Designing a minibinder against a DUF3291 domain protein

An arginine on one of the target's helices stood out at this site: in the starting model it formed a salt bridge, hydrogen-bonded to the binder's backbone and lay against a binder tyrosine. The target was a DUF3291 domain-containing protein from Alphaproteobacteria, and the binder was a 79-residue minibinder. All structures and outcomes here came from a structural model, so they are plausible predictions that no experiment has checked.

Target sequence: MHHLAVYNFNNFRVRADEPVNQGFHDRNDLNFQAAETSEGFVARSGYEGEERPESWGPQVFPRFHIDNGDGWAPATLSLWRDLTALYAFTYSAIHIEAMRNARQWFDRHTWPPYVLWWVSEGHVPTWQDGCERLEHLHDHGSSSFAFDFKTPFDPDGHRTAFDRAAVPR

Starting binder: GLPFIVFEFDAYTDILEVWAQSPDDPGNMREFAIPADASPADLRRLYRQLRAAGFSKRDAAFIKAETIRVLKLLEELAN

Folding the sequences together gives this model.
Amino acid sequence: MHHLAVYNFNNFRVRADEPVNQGFHDRNDLNFQAAETSEGFVARSGYEGEERPESWGPQVFPRFHIDNGDGWAPATLSLWRDLTALYAFTYSAIHIEAMRNARQWFDRHTWPPYVLWWVSEGHVPTWQDGCERLEHLHDHGSSSFAFDFKTPFDPDGHRTAFDRAAVPR
Amino acid sequence: GLPFIVFEFDAYTDILEVWAQSPDDPGNMREFAIPADASPADLRRLYRQLRAAGFSKRDAAFIKAETIRVLKLLEELAN
């Protein structure tokens, strides 16, 4: 059996601790809480230097990272039961609010903001895996190794047709 | 089935990208765009664009309705 991994990454416009980023930090905990209580949520990585949850390997960033002097960037890494579960969360009210406000916090990017891939049940992906998958999606487009909602693949590596009717309302 | 829809919001242009796939043409995502502050005219234009792209009346209406839901969420949370 498999779980769906998702990695997302952005660059802050300025250092993470600047006041303009407070809106992101205020909302970040609510977004984690919303994800963790969503049907089909499996687990998420924490961050190095925090007690819980544990970081899934060393914290690293993709080659797109622009260091504002603090060595940090907003990124998340999580596991979900399937595409349907992740889709329902992605378009929830609280996650849509974060999308609305992103230009206040993040640089505009010319690379994909997130990437999806399948992992075997019981496998825990690392931050390095997320970086590699995101870079691969950017460099090669969607494939069974790295994809997005627009061009999804199933766990066997075949292009799939996601059924919107299966998403709870 | 129902069309599959992926929404992507470009916070720099305030444009909501609407990617939709007909259940009758799987694997063919079609891209549409609508401003986050869409007027009724913008929504009518979206519907016409969906119809011109070959979506059935039922599917175009469904995509429009889902787009309205997301736009309302974006509007309610703006400020």
């Amino acid at each position: 059996m498999h779980h769906l991994a998702v990695y997302n990454f952005n660059n802050f416009r300025v250092r993470a601790d600047e006041p303009v980023n407070q809106g992101f930090h205020d909302r970040n905990d609510l977004n984690f809480q919303a994800a963790e209580t969503s049907e089909g949520f499996v687990a998420r990585s924490g961050y190095e230097g925090e007690e819980r949850p544990e970081s899934w390997g060393p914290q690293v960033f993709p080659r797109f990272h622009i260091d504002n002097g603090d060595g940090w960037a907003p990124a998340t890494l999580s596991l979900w039961r399937d595409l349907t579960a992740l889709y329902a969360f992605t378009y929830s009210a609280i996650h849509i609010e974060a999308m609305r406000n992103a230009r206040q916090w993040f640089d505009r990017h010319t690379w994909p903001p997130y990437v999806l891939w399948w992992v075997s049940e019981g496998h825990v992906p690392t931050w390095q895996d997320g970086c590699e998958r995101l870079e691969h999606l950017h460099d090669h487009g969607s494939s069974s190794f790295a994809f997005d909602f627009k061009t999804p693949f199933d766990p066997d590596g075949h292009r799939t047709a996601f059924d919107r009717a299966a998403v709870p309302r | 089935g129902l069309p599959f829809i992926v929404f992507e919001f470009d916070a720099y242009t305030d444009i909501l990208e609407v990617w939709a796939q007909s259940p009758d043409d799987p694997g063919n995502m079609r891209e549409f765009a609508i401003p986050a502050d869409a007027s009724p005219a913008d929504l009518r234009r979206l519907y016409r664009q969906l119809r011109a792209a070959g979506f059935s009346k039922r599917d175009a209406a469904f995509i429009k309705a889902e787009t309205i839901r997301v736009l309302k969420l974006l509007e309610e949370l703006a400020n």

Each round applied one or more swaps to the parent, meaning the best design up to that point.

Round 1, Leu77Gly near the end of the binder's second helix, ranked better and became the parent. The leucine had rested on target Glu97, whereas the glycine's backbone hydrogen-bonded to target Asn101. Binder Ala78 also settled against target Arg100, although binder Phe62 lost its packing on target Arg164. Removing the side chain may have let the helix end sit closer.

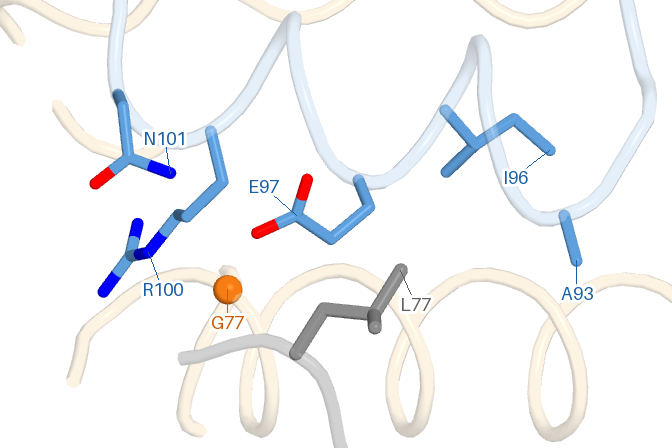
Leu77Gly, with the old side chain in gray, the new residue in orange and target residues, including Glu97, Arg100 and Asn101, in blue. Here and below, any dashes link polar atoms that lie close in one sampled model; a bond that most other predictions lack is treated as absent in the text.

Round 2 tried Glu8Arg in the first strand, and predicted affinity was lower. The glutamate had formed a salt bridge with target Lys150, despite lying near target Asp148. The arginine only leaned on target Pro113, so losing the charge pair was the likely cost.

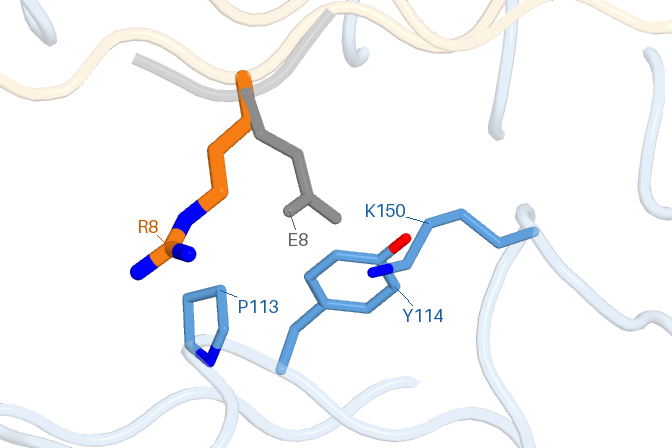
Glu8Arg with target Pro113, Tyr114 and Lys150.

Phe7Tyr, on the same strand, gave a predicted gain in round 3 and was kept. Both residues lay against target Tyr91 and hydrogen-bonded to it through their backbone, so the contacts did not explain why the added hydroxyl helped.

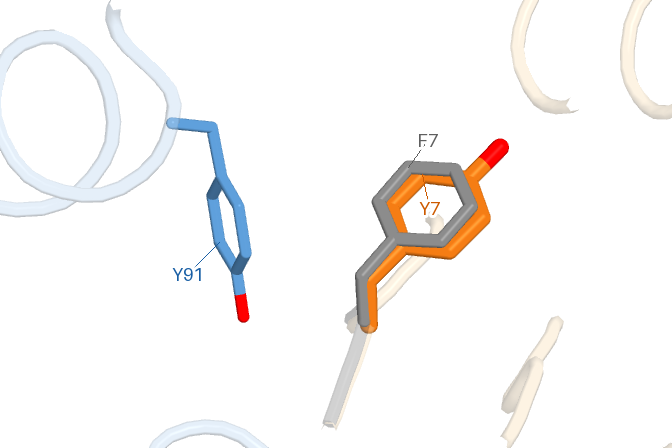
Phe7Tyr beside target Tyr91.

Round 4, Glu8Val/Asp14Trp, ranked far worse than the parent. Valine gave up the salt bridge to target Lys150 and found no lasting partner. On the second strand, tryptophan replaced the aspartate's salt bridges to target Arg100 and Arg103 with packing against Arg103 alone. Stripping acids from opposite a basic surface probably hurt, though the blame could not be divided between the swaps.

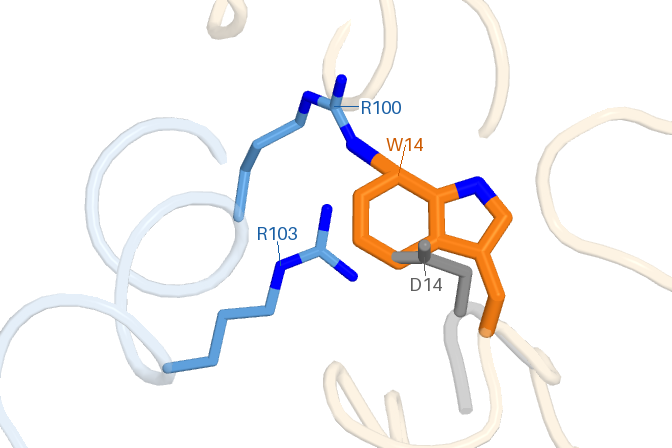
Asp14Trp with target Arg100 and Arg103.

In round 5, Trp19Phe in the second strand left the ranking about level, and the parent stayed. Either ring rested against target Lys150, suggesting that the smaller aromatic was enough to cover the lysine's hydrocarbon stem.

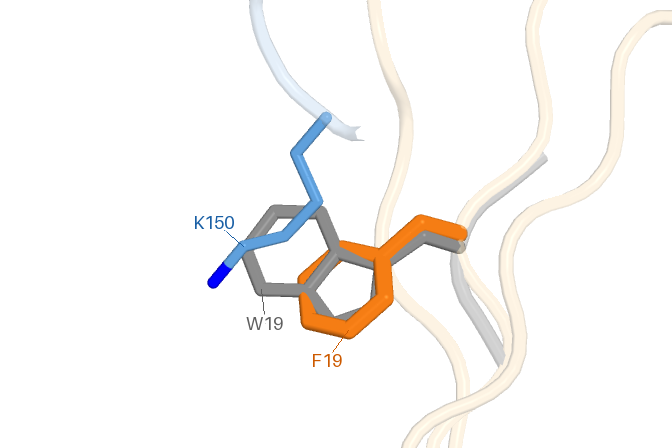
Trp19Phe beside target Lys150.

Round 6 put Asn79Gln at the binder's C-terminus, with no real change in predicted affinity. The asparagine had hydrogen-bonded to target Asn101, while the longer glutamine only grazed target Asn101 and Gln104.

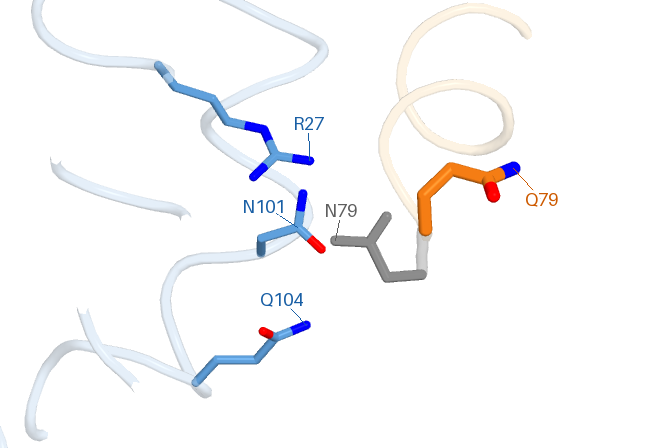
Asn79Gln with target Arg27, Asn101 and Gln104.

Asn79Ser, in round 7, also ranked about the same. Serine lost that hydrogen bond too and merely brushed target Arg27. The bond seemed to be worth little, as is common at a mobile chain end, and neither swap was kept.

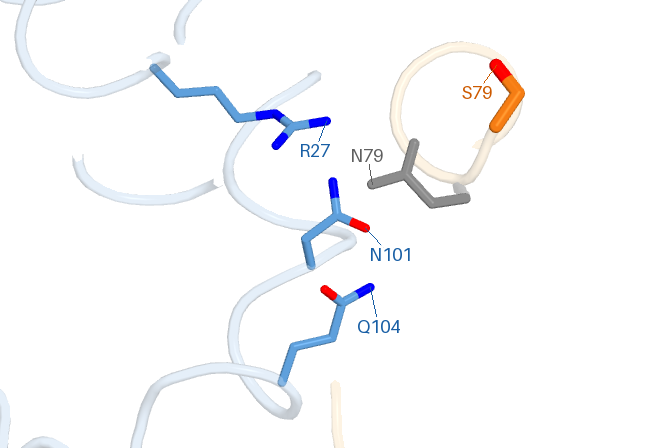
Asn79Ser with target Arg27, Asn101 and Gln104.

Round 8 tested Asp14Gln, which roughly tied with the parent and was set aside. Glutamine traded the salt bridges for a hydrogen bond and packing with target Arg100, and binder Ala11 lost its backbone bond to target Arg103. A neutral polar group could apparently stand in for the charge here.

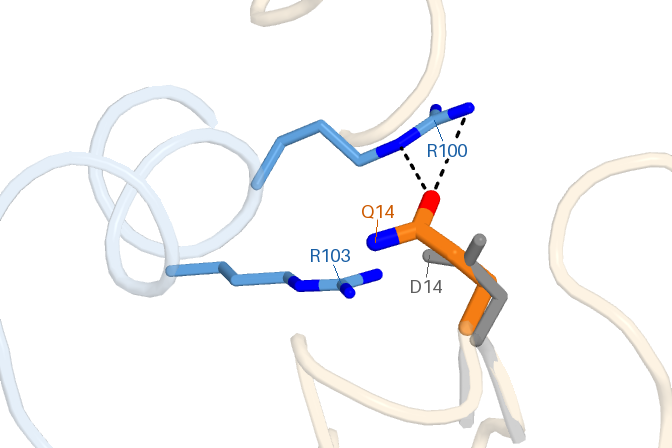
Asp14Gln with target Arg100 and Arg103.

Round 9, Asp10Pro/Ala11Thr, where the first strand ran into a loop, was a predicted loss. Proline dropped the salt bridge to target Arg108. Threonine touched target Ala102 and Arg103, but the backbone bond to Arg103 passed from binder position 11 to Thr13. Binder Tyr12 also lost contact with target Arg103, Phe106 and Asp107. Either the rigid proline or the branched threonine could have shifted the loop.

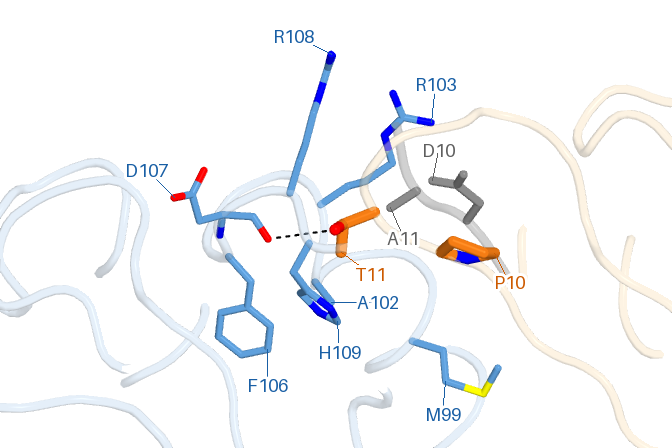
Asp10Pro/Ala11Thr with target residues including Ala102, Arg103 and Arg108.

With Tyr12Asp in that loop, round 10 ranked worse. The tyrosine had hydrogen-bonded to target Arg13 and to the target backbone from Phe106 to Arg108, while lying against Arg103, Asp107 and Arg108. Aspartate held only Arg108, now with a salt bridge, and binder Ala11 lost its bond to target Arg103. A charge pair seemed a poor substitute for the ring's reach and surface.

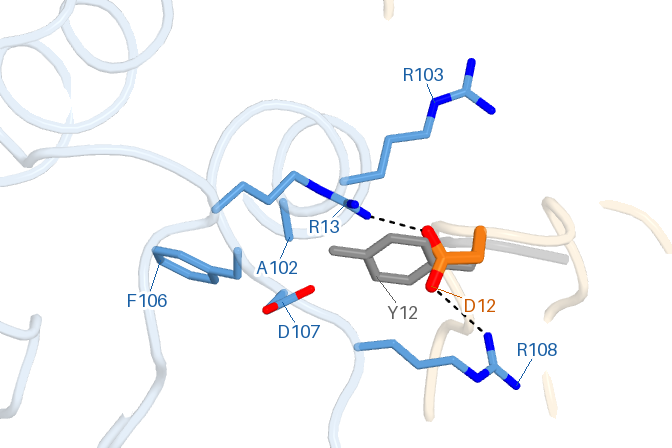
Tyr12Asp with target residues including Arg13, Arg103, Phe106, Asp107 and Arg108.

Round 11 combined Phe4Val/Asn79Ile and lowered predicted affinity. In the first strand, phenylalanine had spanned target Tyr87, Phe162 and Arg164, but valine reached only Phe162. Isoleucine lost the bond to target Asn101 and scarcely met Glu97, while binder Val70 and Leu74 came away from target Ile96 and Arg100. The earlier tolerance at position 79 made valine the likelier cause, without proving it.

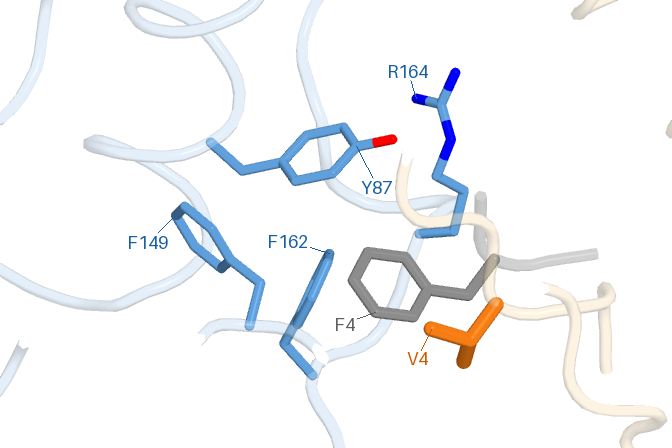
Phe4Val with target Tyr87, Phe149, Phe162 and Arg164.

Glu8Asp made little difference to the ranking in round 12, so glutamate stayed. The shorter acid no longer packed against target Lys150 or sat near Asp148, but it preserved the salt bridge. Together with rounds 2 and 4, this suggested that charge mattered more than length at binder position 8.

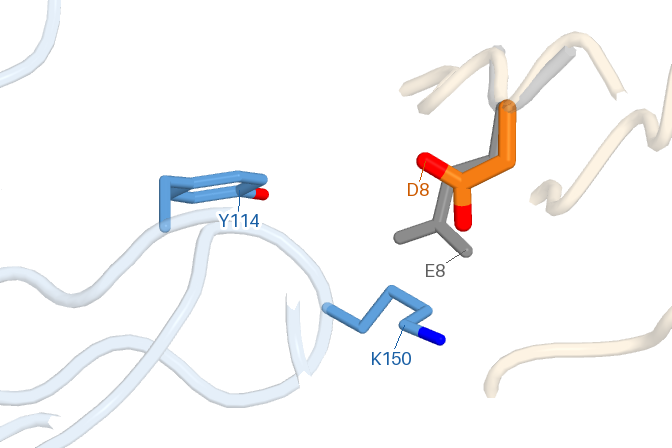
Glu8Asp with target Tyr114 and Lys150.

Round 13, Phe4Leu/Ala11Tyr, raised predicted affinity, and both swaps were carried forward. Leucine let go of target Tyr87 but retained Phe162 and Arg164. Tyrosine kept alanine's contacts with target Arg103, added packing against Ala102, Phe106 and His109, and hydrogen-bonded to the Asp107 backbone. Filling that space was an appealing explanation, but neither swap was tested alone.

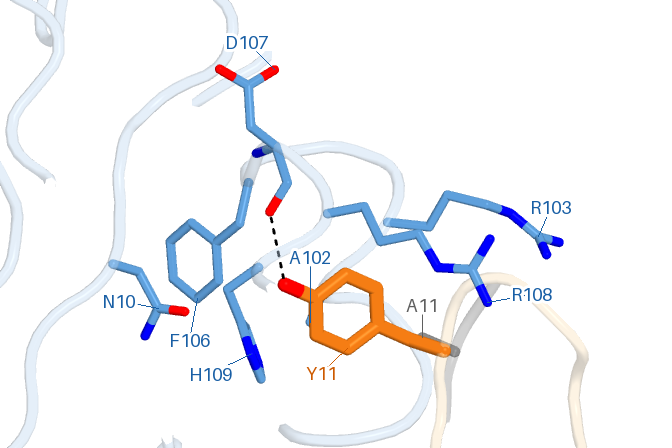
Ala11Tyr with target residues including Ala102, Arg103, Phe106, Asp107 and His109.

In round 14, Leu74Arg on the second helix brought a large predicted loss. Leucine had nestled against target Ile96 and Arg100. Arginine left Ile96 and set its positive charge beside Arg100. Binder Phe9 lost its hold on target Met99 and Arg100, and binder Asp14 its salt bridge to Arg100. Repulsion probably disturbed a target residue that the helix and strands shared.

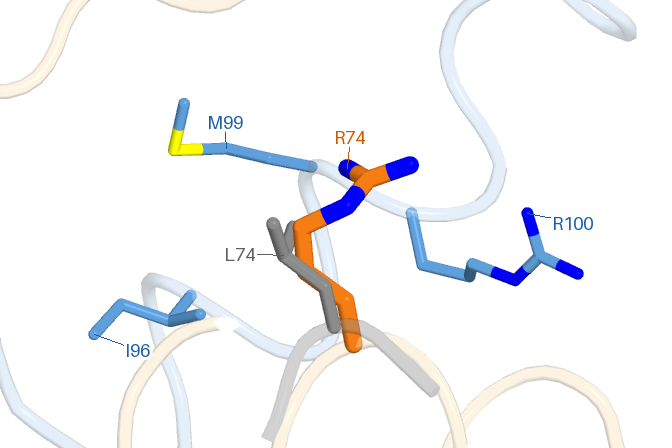
Leu74Arg with target Ile96, Met99 and Arg100.

Round 15 tried Leu4Phe/Phe62Glu, which ranked worse. The restored phenylalanine lay against target Tyr87, Phe149 and Phe162 but left Arg164. On the second helix, glutamate formed a salt bridge with that arginine, which binder Phe62 had hardly reached. Binder Leu2 and Ile5 also gained packing, on target Ala165 and Arg164 respectively. These contacts did not account for the loss, and neither swap could be singled out.

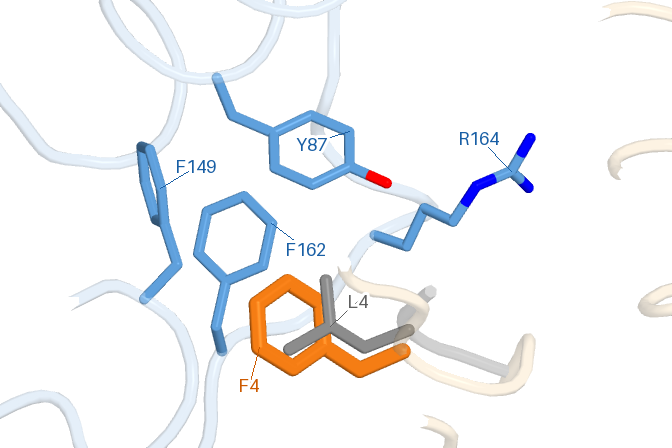
Leu4Phe with target Tyr87, Phe149, Phe162 and Arg164.

Round 16, Ile5Leu in the first strand, was a predicted gain and was adopted. The residue's backbone exchanged a hydrogen bond to target Tyr87 for bonds to target Asp163 and the Arg164 backbone. Meanwhile, binder Tyr11 lost its bond to target Arg103 and its packing on His109, and binder Leu73 parted from target Ile96. Moving the side-chain branch away from the backbone may have let the strand pair more closely with the target.

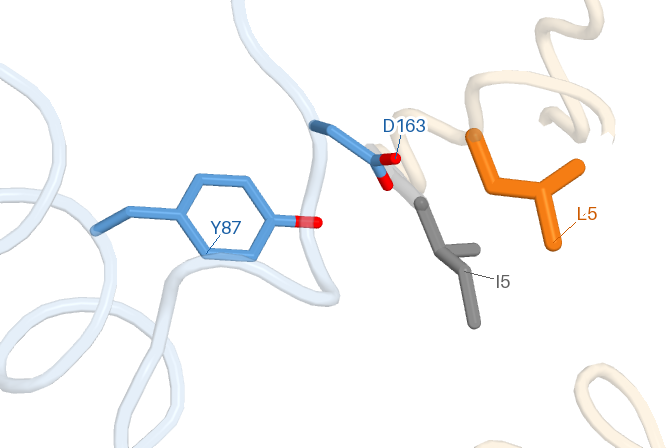
Ile5Leu with target Tyr87 and Asp163.

That design was the best overall. It carried Phe4Leu/Ile5Leu/Phe7Tyr/Ala11Tyr/Leu77Gly, ranked far better than the start and had a confidently predicted interface.

Final binder: GLPLLVYEFDYYTDILEVWAQSPDDPGNMREFAIPADASPADLRRLYRQLRAAGFSKRDAAFIKAETIRVLKLLEEGAN

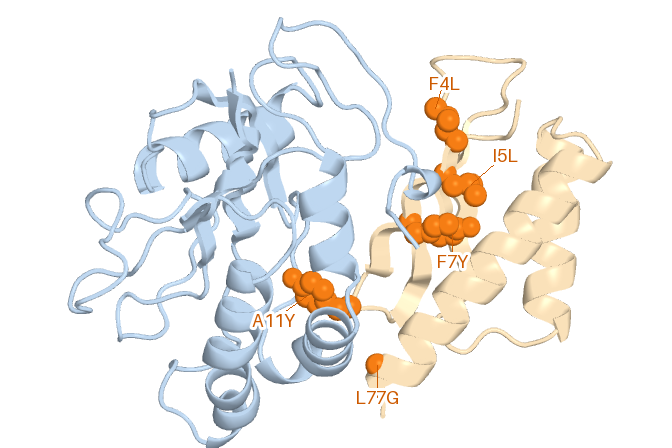
The whole final complex, with the target pale blue, the binder pale orange and side chains that differ from the start as orange spheres.

The predictions favored an interface carried by the binder's first strand and the loop after it. In the final model, binder Leu4 and Leu5 met target Asp163, with Leu5 also bonding to Arg164. Binder Val6 covered target Phe149 and Phe162, binder Tyr7 bonded through its backbone to target Tyr87 and Tyr91, and binder Phe9 lay on target Met99 and Arg100. Tyrosines suited loop positions 11 and 12, offering broad packing along with hydrogen bonds to target Asn10 and Arg13.

Around that core, the predictions favored an acid at binder position 8 and an aromatic ring at 19 for target Lys150, and an acid or amide at 14 for target Arg100. On the helix they preferred leucine at 74 and glycine at 77, while position 79 accepted other polar residues. They disfavored arginine opposite target Lys150 or Arg100, stripping both acids from 8 and 14, and trading the ring at 12 for a charge. On the weaker evidence of paired swaps, valine at 4, proline at 10 with threonine at 11, and glutamate at 62 were also best avoided.